Engineer: The target is a HIT domain-containing protein from Microbacteriaceae.

Target sequence: MWWSENEWAALTDPLTCGMCADAHLDENEHSTLVASTATTHVRIARNQAHRGYCIVILREHVTDVGELSPEQLSAFWADAQRAGRAIQAVFDPRKIDYLVMGHRMPHLHCHVFPQHSSDDPKRNVDISDRSDDHSPLALREDARTLRHSWDEQSSSAG

Starting minibinder: MEDFDEELRMFEEEYERVKETGDPDEVWALLHKLKRLYENANEDEKREVKRLIHKLMRIFFKYVYL

Predicted structure:
């Protein structure tokens, strides 16, 4: 059964949207800020079952990829791409999966989800697997390292 | 406004009860009260009500994007 009317309204209204409320904060219950651009906030998740997992969150409250202008779409994916390059340099995964979903959180975001040699490639991606949750202190150190890498990608790509 | 401060006090009491019981219907009822307060608030009051809305919604969103 889909979300109730109250639940769906809370998810889709910028006044009540959880990402509108906290995506810009240095720390929140779910993640730590790595970098911000004019288009997105890039955050490293508390959930590190897949080491390096980050979330690229659109700053504007838009709830469907189809609502983006070509310019916004390009900028969003450029930020996701840059995040993936930064993650690759720091965590050296076998593969990075990019997932745009919205049925649990409609505010547009991309999961940048690393797969490592220890992962089973025949299993579906499970973003709810919380087998390795990191403390805020540990995550702050990861965020700093990742921000440094992020900054280098801009210089390298330039 | 004194009426606005009373609304904030009432919110704090209701919020603590709702957080303790976890009843979803009480979350939505309290949200509707906050939205009405937001609609009628001046700019300074709107900032405070928005903060309270976010505080309440954390009860719901704890499970949504993680």
């Amino acid at each position: 059964m889909w979300w109730s009317e109250n639940e769906w309204a809370a998810l889709t209204d910028p006044l009540t949207c959880g990402m509108c409320a906290d995506a810009h904060l240095d720390e929140n219950e779910h993640s730590t800020l790595v970098a911000s651009t004019a288009t997105t906030h890039v955050r490293i998740a508390r959930n590190q079952a897949h080491r390096g997992y980050c979330i690229v969150i659109l700053r504007e409250h838009v709830t469907d990829v189809g609502e983006l202008s070509p310019e916004q779409l390009s900028a969003f994916w450029a930020d996701a791409q840059r995040a993936g390059r930064a993650i690759q340099a720091v965590f050296d995964p076998r593969k990075i999966d990019y997932l745009v979903m919205g049925h649990r959180m409609p505010h547009l975001h991309c999961h940048v989800f690393p797969q490592h040699s220890s992962d089973d490639p025949k299993r579906n991606v499970d973003i709810s697997d919380r087998s390795d949750d990191h403390s805020p202190l540990a995550l702050r150190e990861d965020a700093r390292t990742l921000r440094h890498s992020w900054d280098e990608q801009s210089s390298s790509a330039g | 406004m004194e009426d606005f401060d009373e609304e904030l006090r009432m919110f704090e009491e209701e919020y603590e009860r709702v957080k303790e019981t976890g009843d979803p219907d009480e979350v939505w009822a309290l949200l509707h009260k906050l939205k009405r307060l937001y609609e009628n608030a001046n700019e300074d009051e709107k900032r405070e009500v928005k903060r309270l809305i976010h505080k309440l919604m954390r009860i719901f969103f704890k499970y949504v994007y993680l």

Analyst: Every structure and binding outcome here is computed rather than measured.

Engineer: The first candidate combines L31F, F61H and L66K. Binder Leu31 rests on target Thr16, Phe61 on Leu11, Thr16, Cys17, Gly18 and Met105, and Leu66 only grazes the target. Is this a worse binder than the starting parent?

Analyst: Yes, it is predicted to bind far worse, with no reliable pose. Polar histidine may suit Phe61's largely nonpolar site poorly, but the substitutions can't be separated.

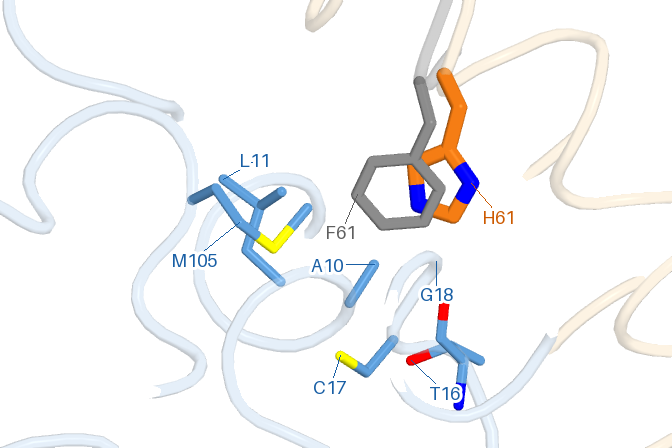
F61H near target Leu11, Thr16 and Met105, with old side chains gray, new ones orange and target residues blue. Throughout, dashed lines are the polar contacts of just the one model drawn; the text goes by what most predictions agree on, which may be fewer bonds.

Engineer: Binder Tyr65 contacts target Met19, His30 and Met105 and hydrogen-bonds to Asp22. In what direction, if any, would Y65F move binding?

Analyst: Predicted binding stays put. Phenylalanine lacks the hydroxyl and settles against target Leu11 and Arg104, suggesting the hydrogen bond is dispensable.

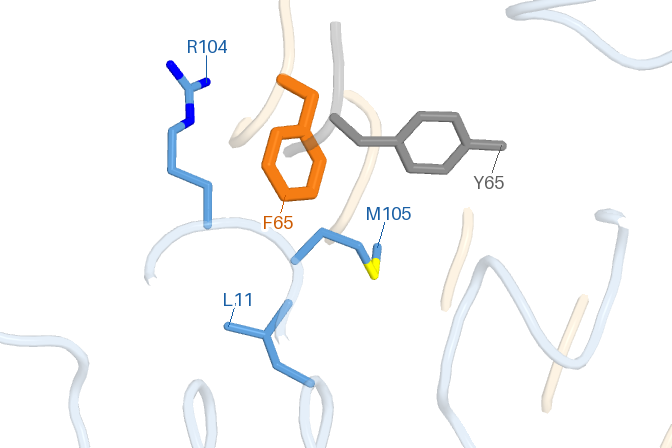
Y65F near target Leu11, Arg104 and Met105, with the parent overlaid on the new pose.

Engineer: Binder Leu31 and Met57 both touch target Thr16, as does Phe61. What do L31P, M57Y and F61P do to affinity?

Analyst: They lower predicted affinity sharply, leaving no credible pose. Both prolines fall within helices, which they probably disrupt.

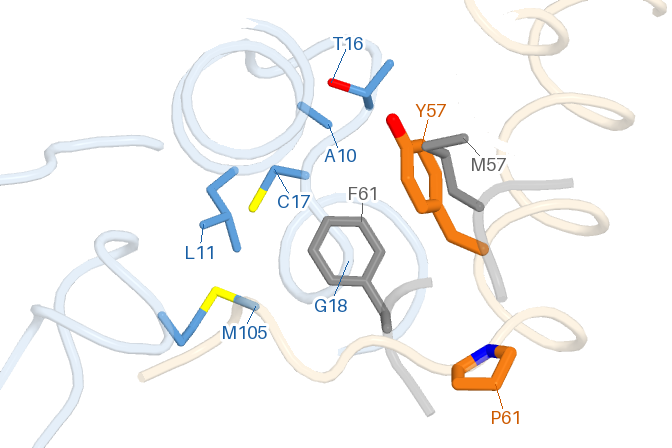
F61P and M57Y near target Leu11 and Thr16, overlaid on the parent's pose.

Engineer: Binder Ala41 makes no lasting contact, Val64 brushes target Leu11 and Arg104, and Leu66 brushes His30, Ile127 and Arg130. With A41G, V64A and L66A, does it hold on as well?

Analyst: Yes, about as well in the prediction. Gly41 stays clear and both alanines skim target Arg104, so the trimmed side chains probably contributed little.

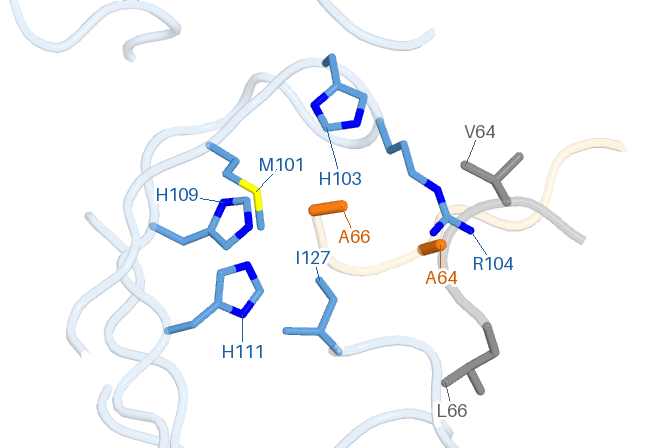
L66A and V64A near target Arg104 and His109, with the parent overlaid on the new pose.

Engineer: Binder Phe60 lies against target Glu7, Ala10 and Leu11. Would you expect F60L to loosen the hold?

Analyst: No, the predicted hold tightens, making this the new parent. Leu60 has no steady contact, but binder Phe61 moves onto target Glu7 and Ala10, leaving Cys17, Gly18 and Met105. Binder Lys35 also gains target Leu15. Removing one ring may let its neighbor seat better on the target helix.

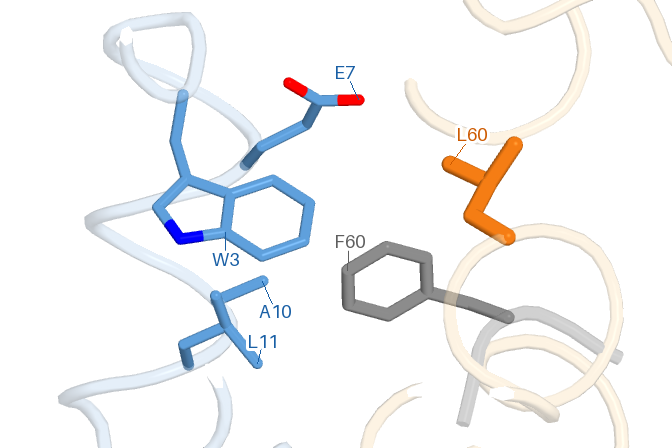
F60L near target Trp3, Glu7, Ala10 and Leu11.

Engineer: Summarise the consequence of L31I, M57F and Y63E. Binder Leu31 and Met57 sit on target Thr16, while Tyr63 grazes Arg104.

Analyst: Greatly reduced predicted binding, without a dependable pose. Branched isoleucine or rigid phenylalanine might fit poorly around Thr16, though neither is isolated.

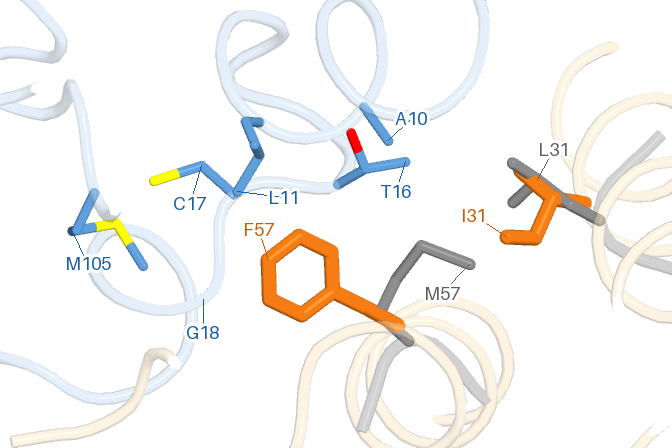
M57F and L31I near target Leu11, Thr16 and Cys17.

Engineer: Binder Tyr65 now contacts target Gly18, Met19, His30 and Met105. Is Y65W worse than the parent?

Analyst: No, it is predicted to bind about the same. Tryptophan keeps those contacts except Met19, so the larger ring apparently adds little alone.

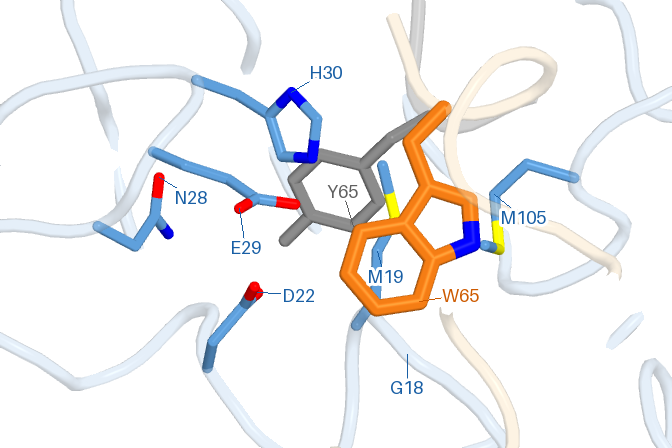
Y65W near target Gly18, Met19, His30 and Met105.

Engineer: Binder Trp28 covers target Asn6, Glu7 and Ala10. Which way would W28K move binding?

Analyst: Steeply downward, by prediction. Lys28 finds no stable contact and the pose shifts. Binder Lys35 loses its salt bridge to target Asp13, and new hydrogen bonds from binder His54 and Arg58 to the target backbone don't compensate. The broad ring probably anchors the binder as a flexible lysine cannot.

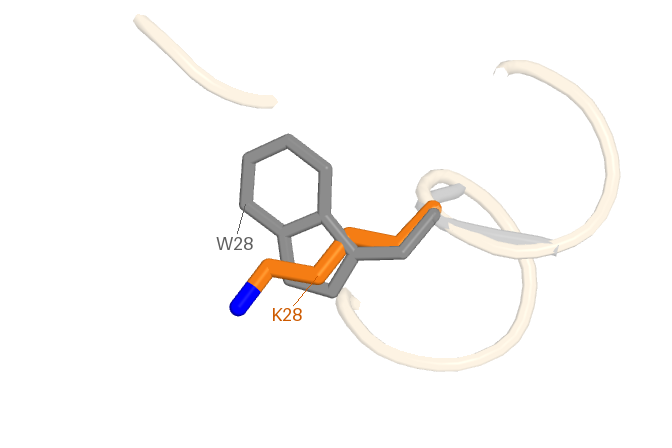
W28K with the parent overlaid on the new pose, and no target residue near enough to draw.

Engineer: Binder His32 has no steady contact in this parent, Tyr65 lies by target His30 and Met105, and Leu66 rests on Arg130. What do H32Y, Y65W and L66A do to affinity?

Analyst: Nothing meaningful; computed affinity holds steady. Tyr32 stays unengaged, Trp65 contacts target Met19, His30 and Met105, and Ala66 only skims the surface. The ring at 65 probably just does tyrosine's job.

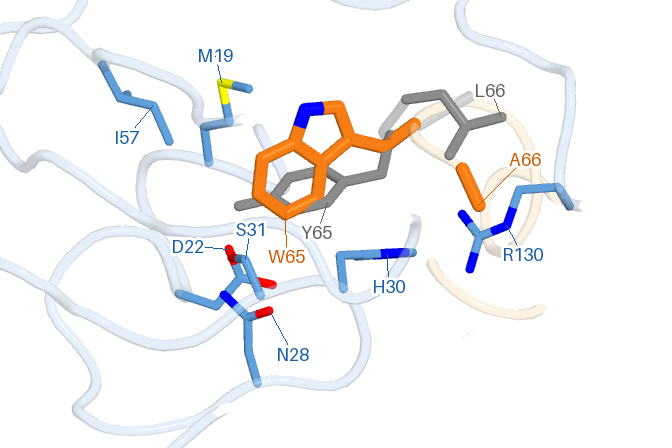
Y65W and L66A near target Met19, His30 and Arg130.

Engineer: With L66A alone, replacing the leucine against target Arg130, does the binder hold on as well?

Analyst: Yes, just as well in the model. Alanine merely brushes target Asn47, Ile127 and Arg130, suggesting that this terminal contact matters little.

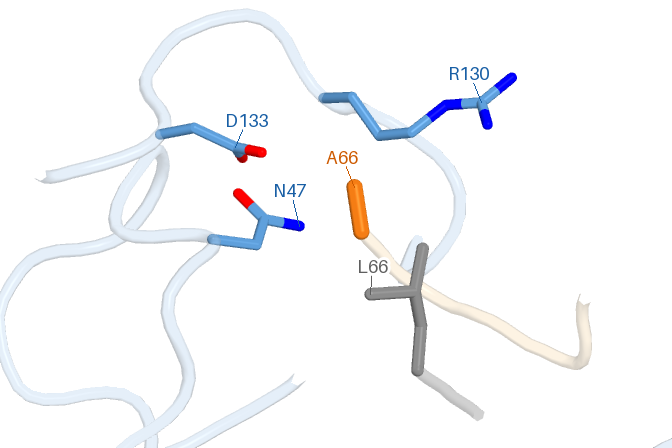
L66A near target Asn47, Arg130 and Asp133, with the parent overlaid on the new pose.

Engineer: Binder Lys62 grazes target His30. Would K62R loosen the hold?

Analyst: No, the predicted hold is unchanged. Arginine keeps the positive charge and approaches target Glu29, but seemingly too loosely to help.

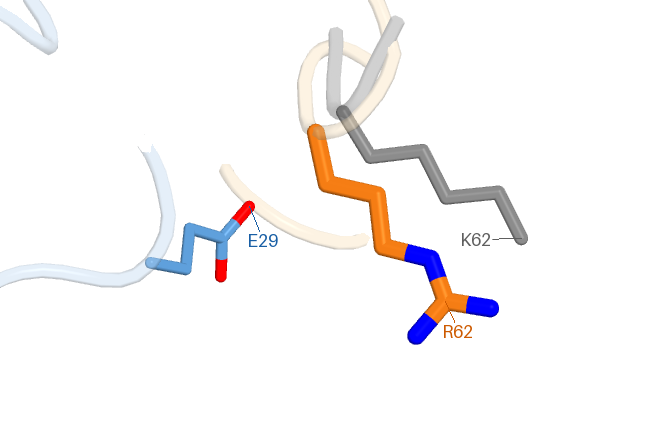
K62R near target Glu29.

Engineer: Binder Tyr38 leans on target Leu15. Summarise the consequence of Y38E.

Analyst: Much weaker predicted binding, with no trustworthy pose. A short, charged glutamate probably cannot cover the hydrophobic leucine as the ring does.

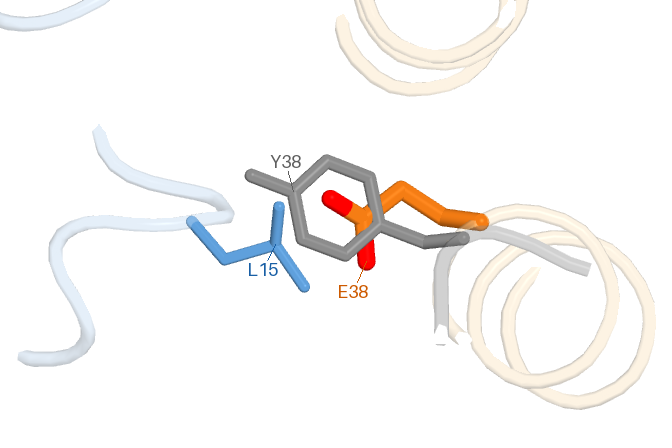
Y38E near target Leu15.

Engineer: Is Y65E worse than the parent, whose tyrosine contacts target Gly18, Met19, His30 and Met105?

Analyst: No, modelled binding is about the same. Glutamate leaves that patch for target Arg104. Position 65, on the binder's tail, can apparently relocate to suit its side chain.

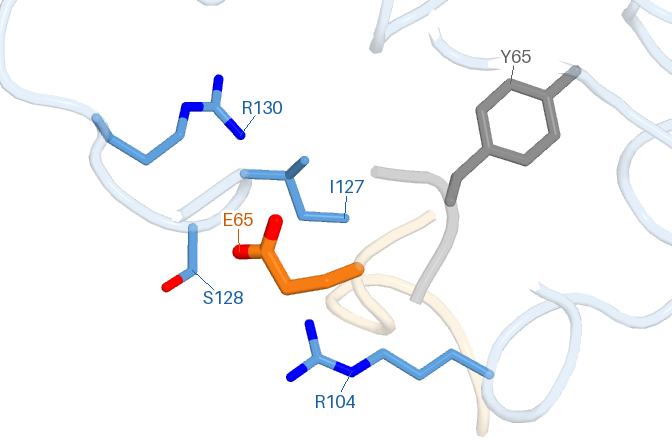
Y65E near target Arg104, Ile127 and Arg130, with the parent overlaid on the new pose.

Engineer: Binder His54 touches target Ala21, Arg58 forms a salt bridge with Glu29, and Phe61 contacts Trp3, Glu7, Ala10 and Leu11. Where would H54N, R58W and F61E move binding?

Analyst: Far downward in the prediction, and no convincing pose emerges. The candidate removes a charge pair and puts an acid at a largely nonpolar site beside target Glu7. Either could hurt, as could losing His54.

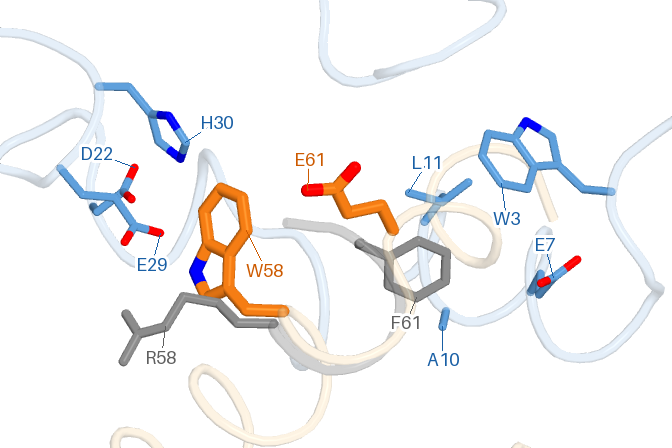
F61E and R58W near target Glu7, Leu11 and Glu29, overlaid on the parent's pose.

Engineer: Binder Tyr63 only brushes target Arg104. What does Y63F do to affinity?

Analyst: Predicted affinity holds steady. Phe63 hydrogen-bonds to Arg104 through its backbone, and the missing hydroxyl appears unimportant.

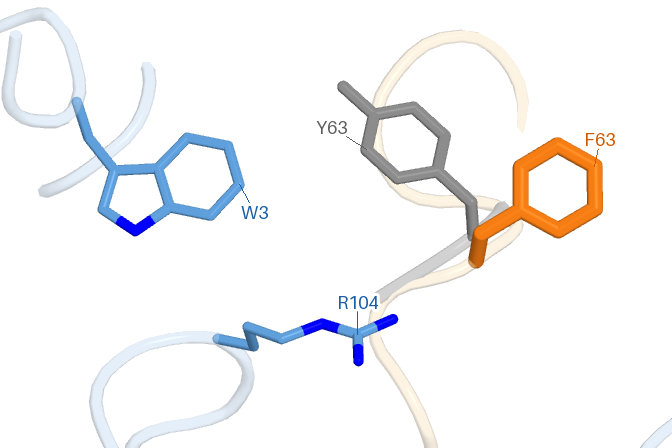
Y63F near target Trp3 and Arg104.

Engineer: Binder Trp28 covers target Asn6, Glu7 and Ala10, Val64 now contacts Trp3 and Arg104, and Leu66 meets Arg130. With W28T, V64D and L66M, does it hold on as well?

Analyst: No, it is predicted to hold on far less well. Thr28 keeps only target Asn6, Asp64 just grazes Arg104, and Met66 shifts to Ile127 and Ser128. Given W28K, losing the tryptophan is a likely cause, though V64D may contribute.

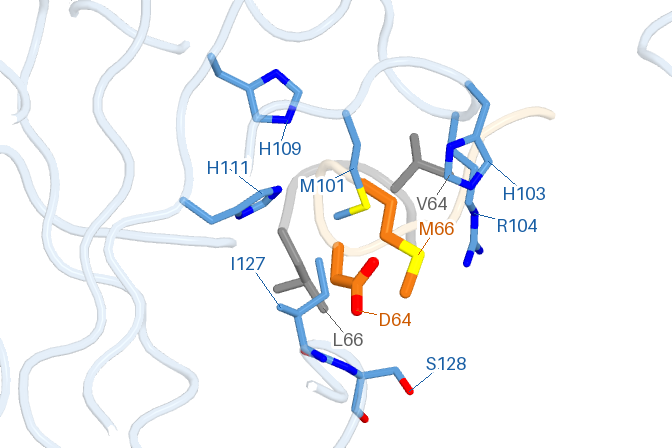
L66M and V64D near target Arg104, Ile127 and Ser128, with the parent overlaid on the new pose.

Engineer: Binder Lys62 skims target His30, Tyr63 skims Arg104, and Tyr65 contacts Gly18, Met19, His30 and Met105. Would you expect K62R, Y63D and Y65W to loosen the hold?

Analyst: No, the predicted hold tightens, and this becomes the parent. Arg62 forms a salt bridge with target Glu29, and Asp63's backbone hydrogen-bonds to Arg104. Trp65 contacts target Gly18, His30 and Met105, with a backbone hydrogen bond to His30. Binder Leu66 gains target Met19 and His109. K62R and Y65W were each neutral alone and Y63D never appears alone, so the gain could come from the aspartate or the combination.

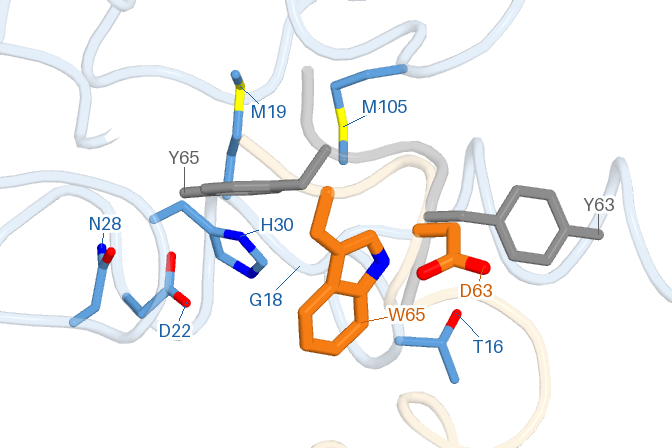
Y65W and Y63D near target Gly18, His30 and Met105.

Engineer: Which design is best overall?

Analyst: That last candidate, carrying F60L, K62R, Y63D and Y65W. It is predicted to bind far better than the start, with a confidently modelled interface.

Final sequence: MEDFDEELRMFEEEYERVKETGDPDEVWALLHKLKRLYENANEDEKREVKRLIHKLMRILFRDVWL

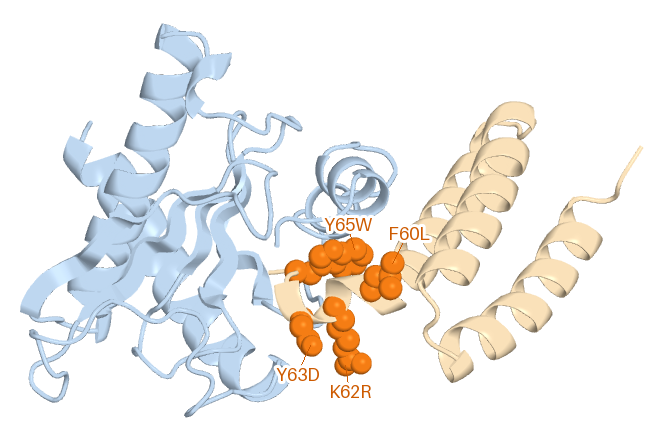
The final complex, with the target pale blue, the binder pale orange and changed side chains as orange spheres.

Engineer: What does this target want from a binder?

Analyst: The predictions favor broad aromatic side chains at binder Trp28, over target Asn6, Glu7 and Ala10, and at Tyr38, over Leu15. They favor leucine over phenylalanine at 60, with Phe61 against target Glu7, Ala10 and Leu11. Binder Leu31, Ile53 and Met57 supply nonpolar cover for target Thr16, although the evidence for keeping 31, 57 and 61 comes from combined substitutions.

Around that core, the best model pairs binder Lys35 with target Asp13, and Arg58 and Arg62 with Glu29. Positions 65 and 66 tolerate variety, and the predicted gain at this end comes with Arg62, Asp63 and Trp65 together. The predictions argue against trading the rings at 28 and 38 for charged side chains and, less directly, against polar residues at 61 or prolines within the helices.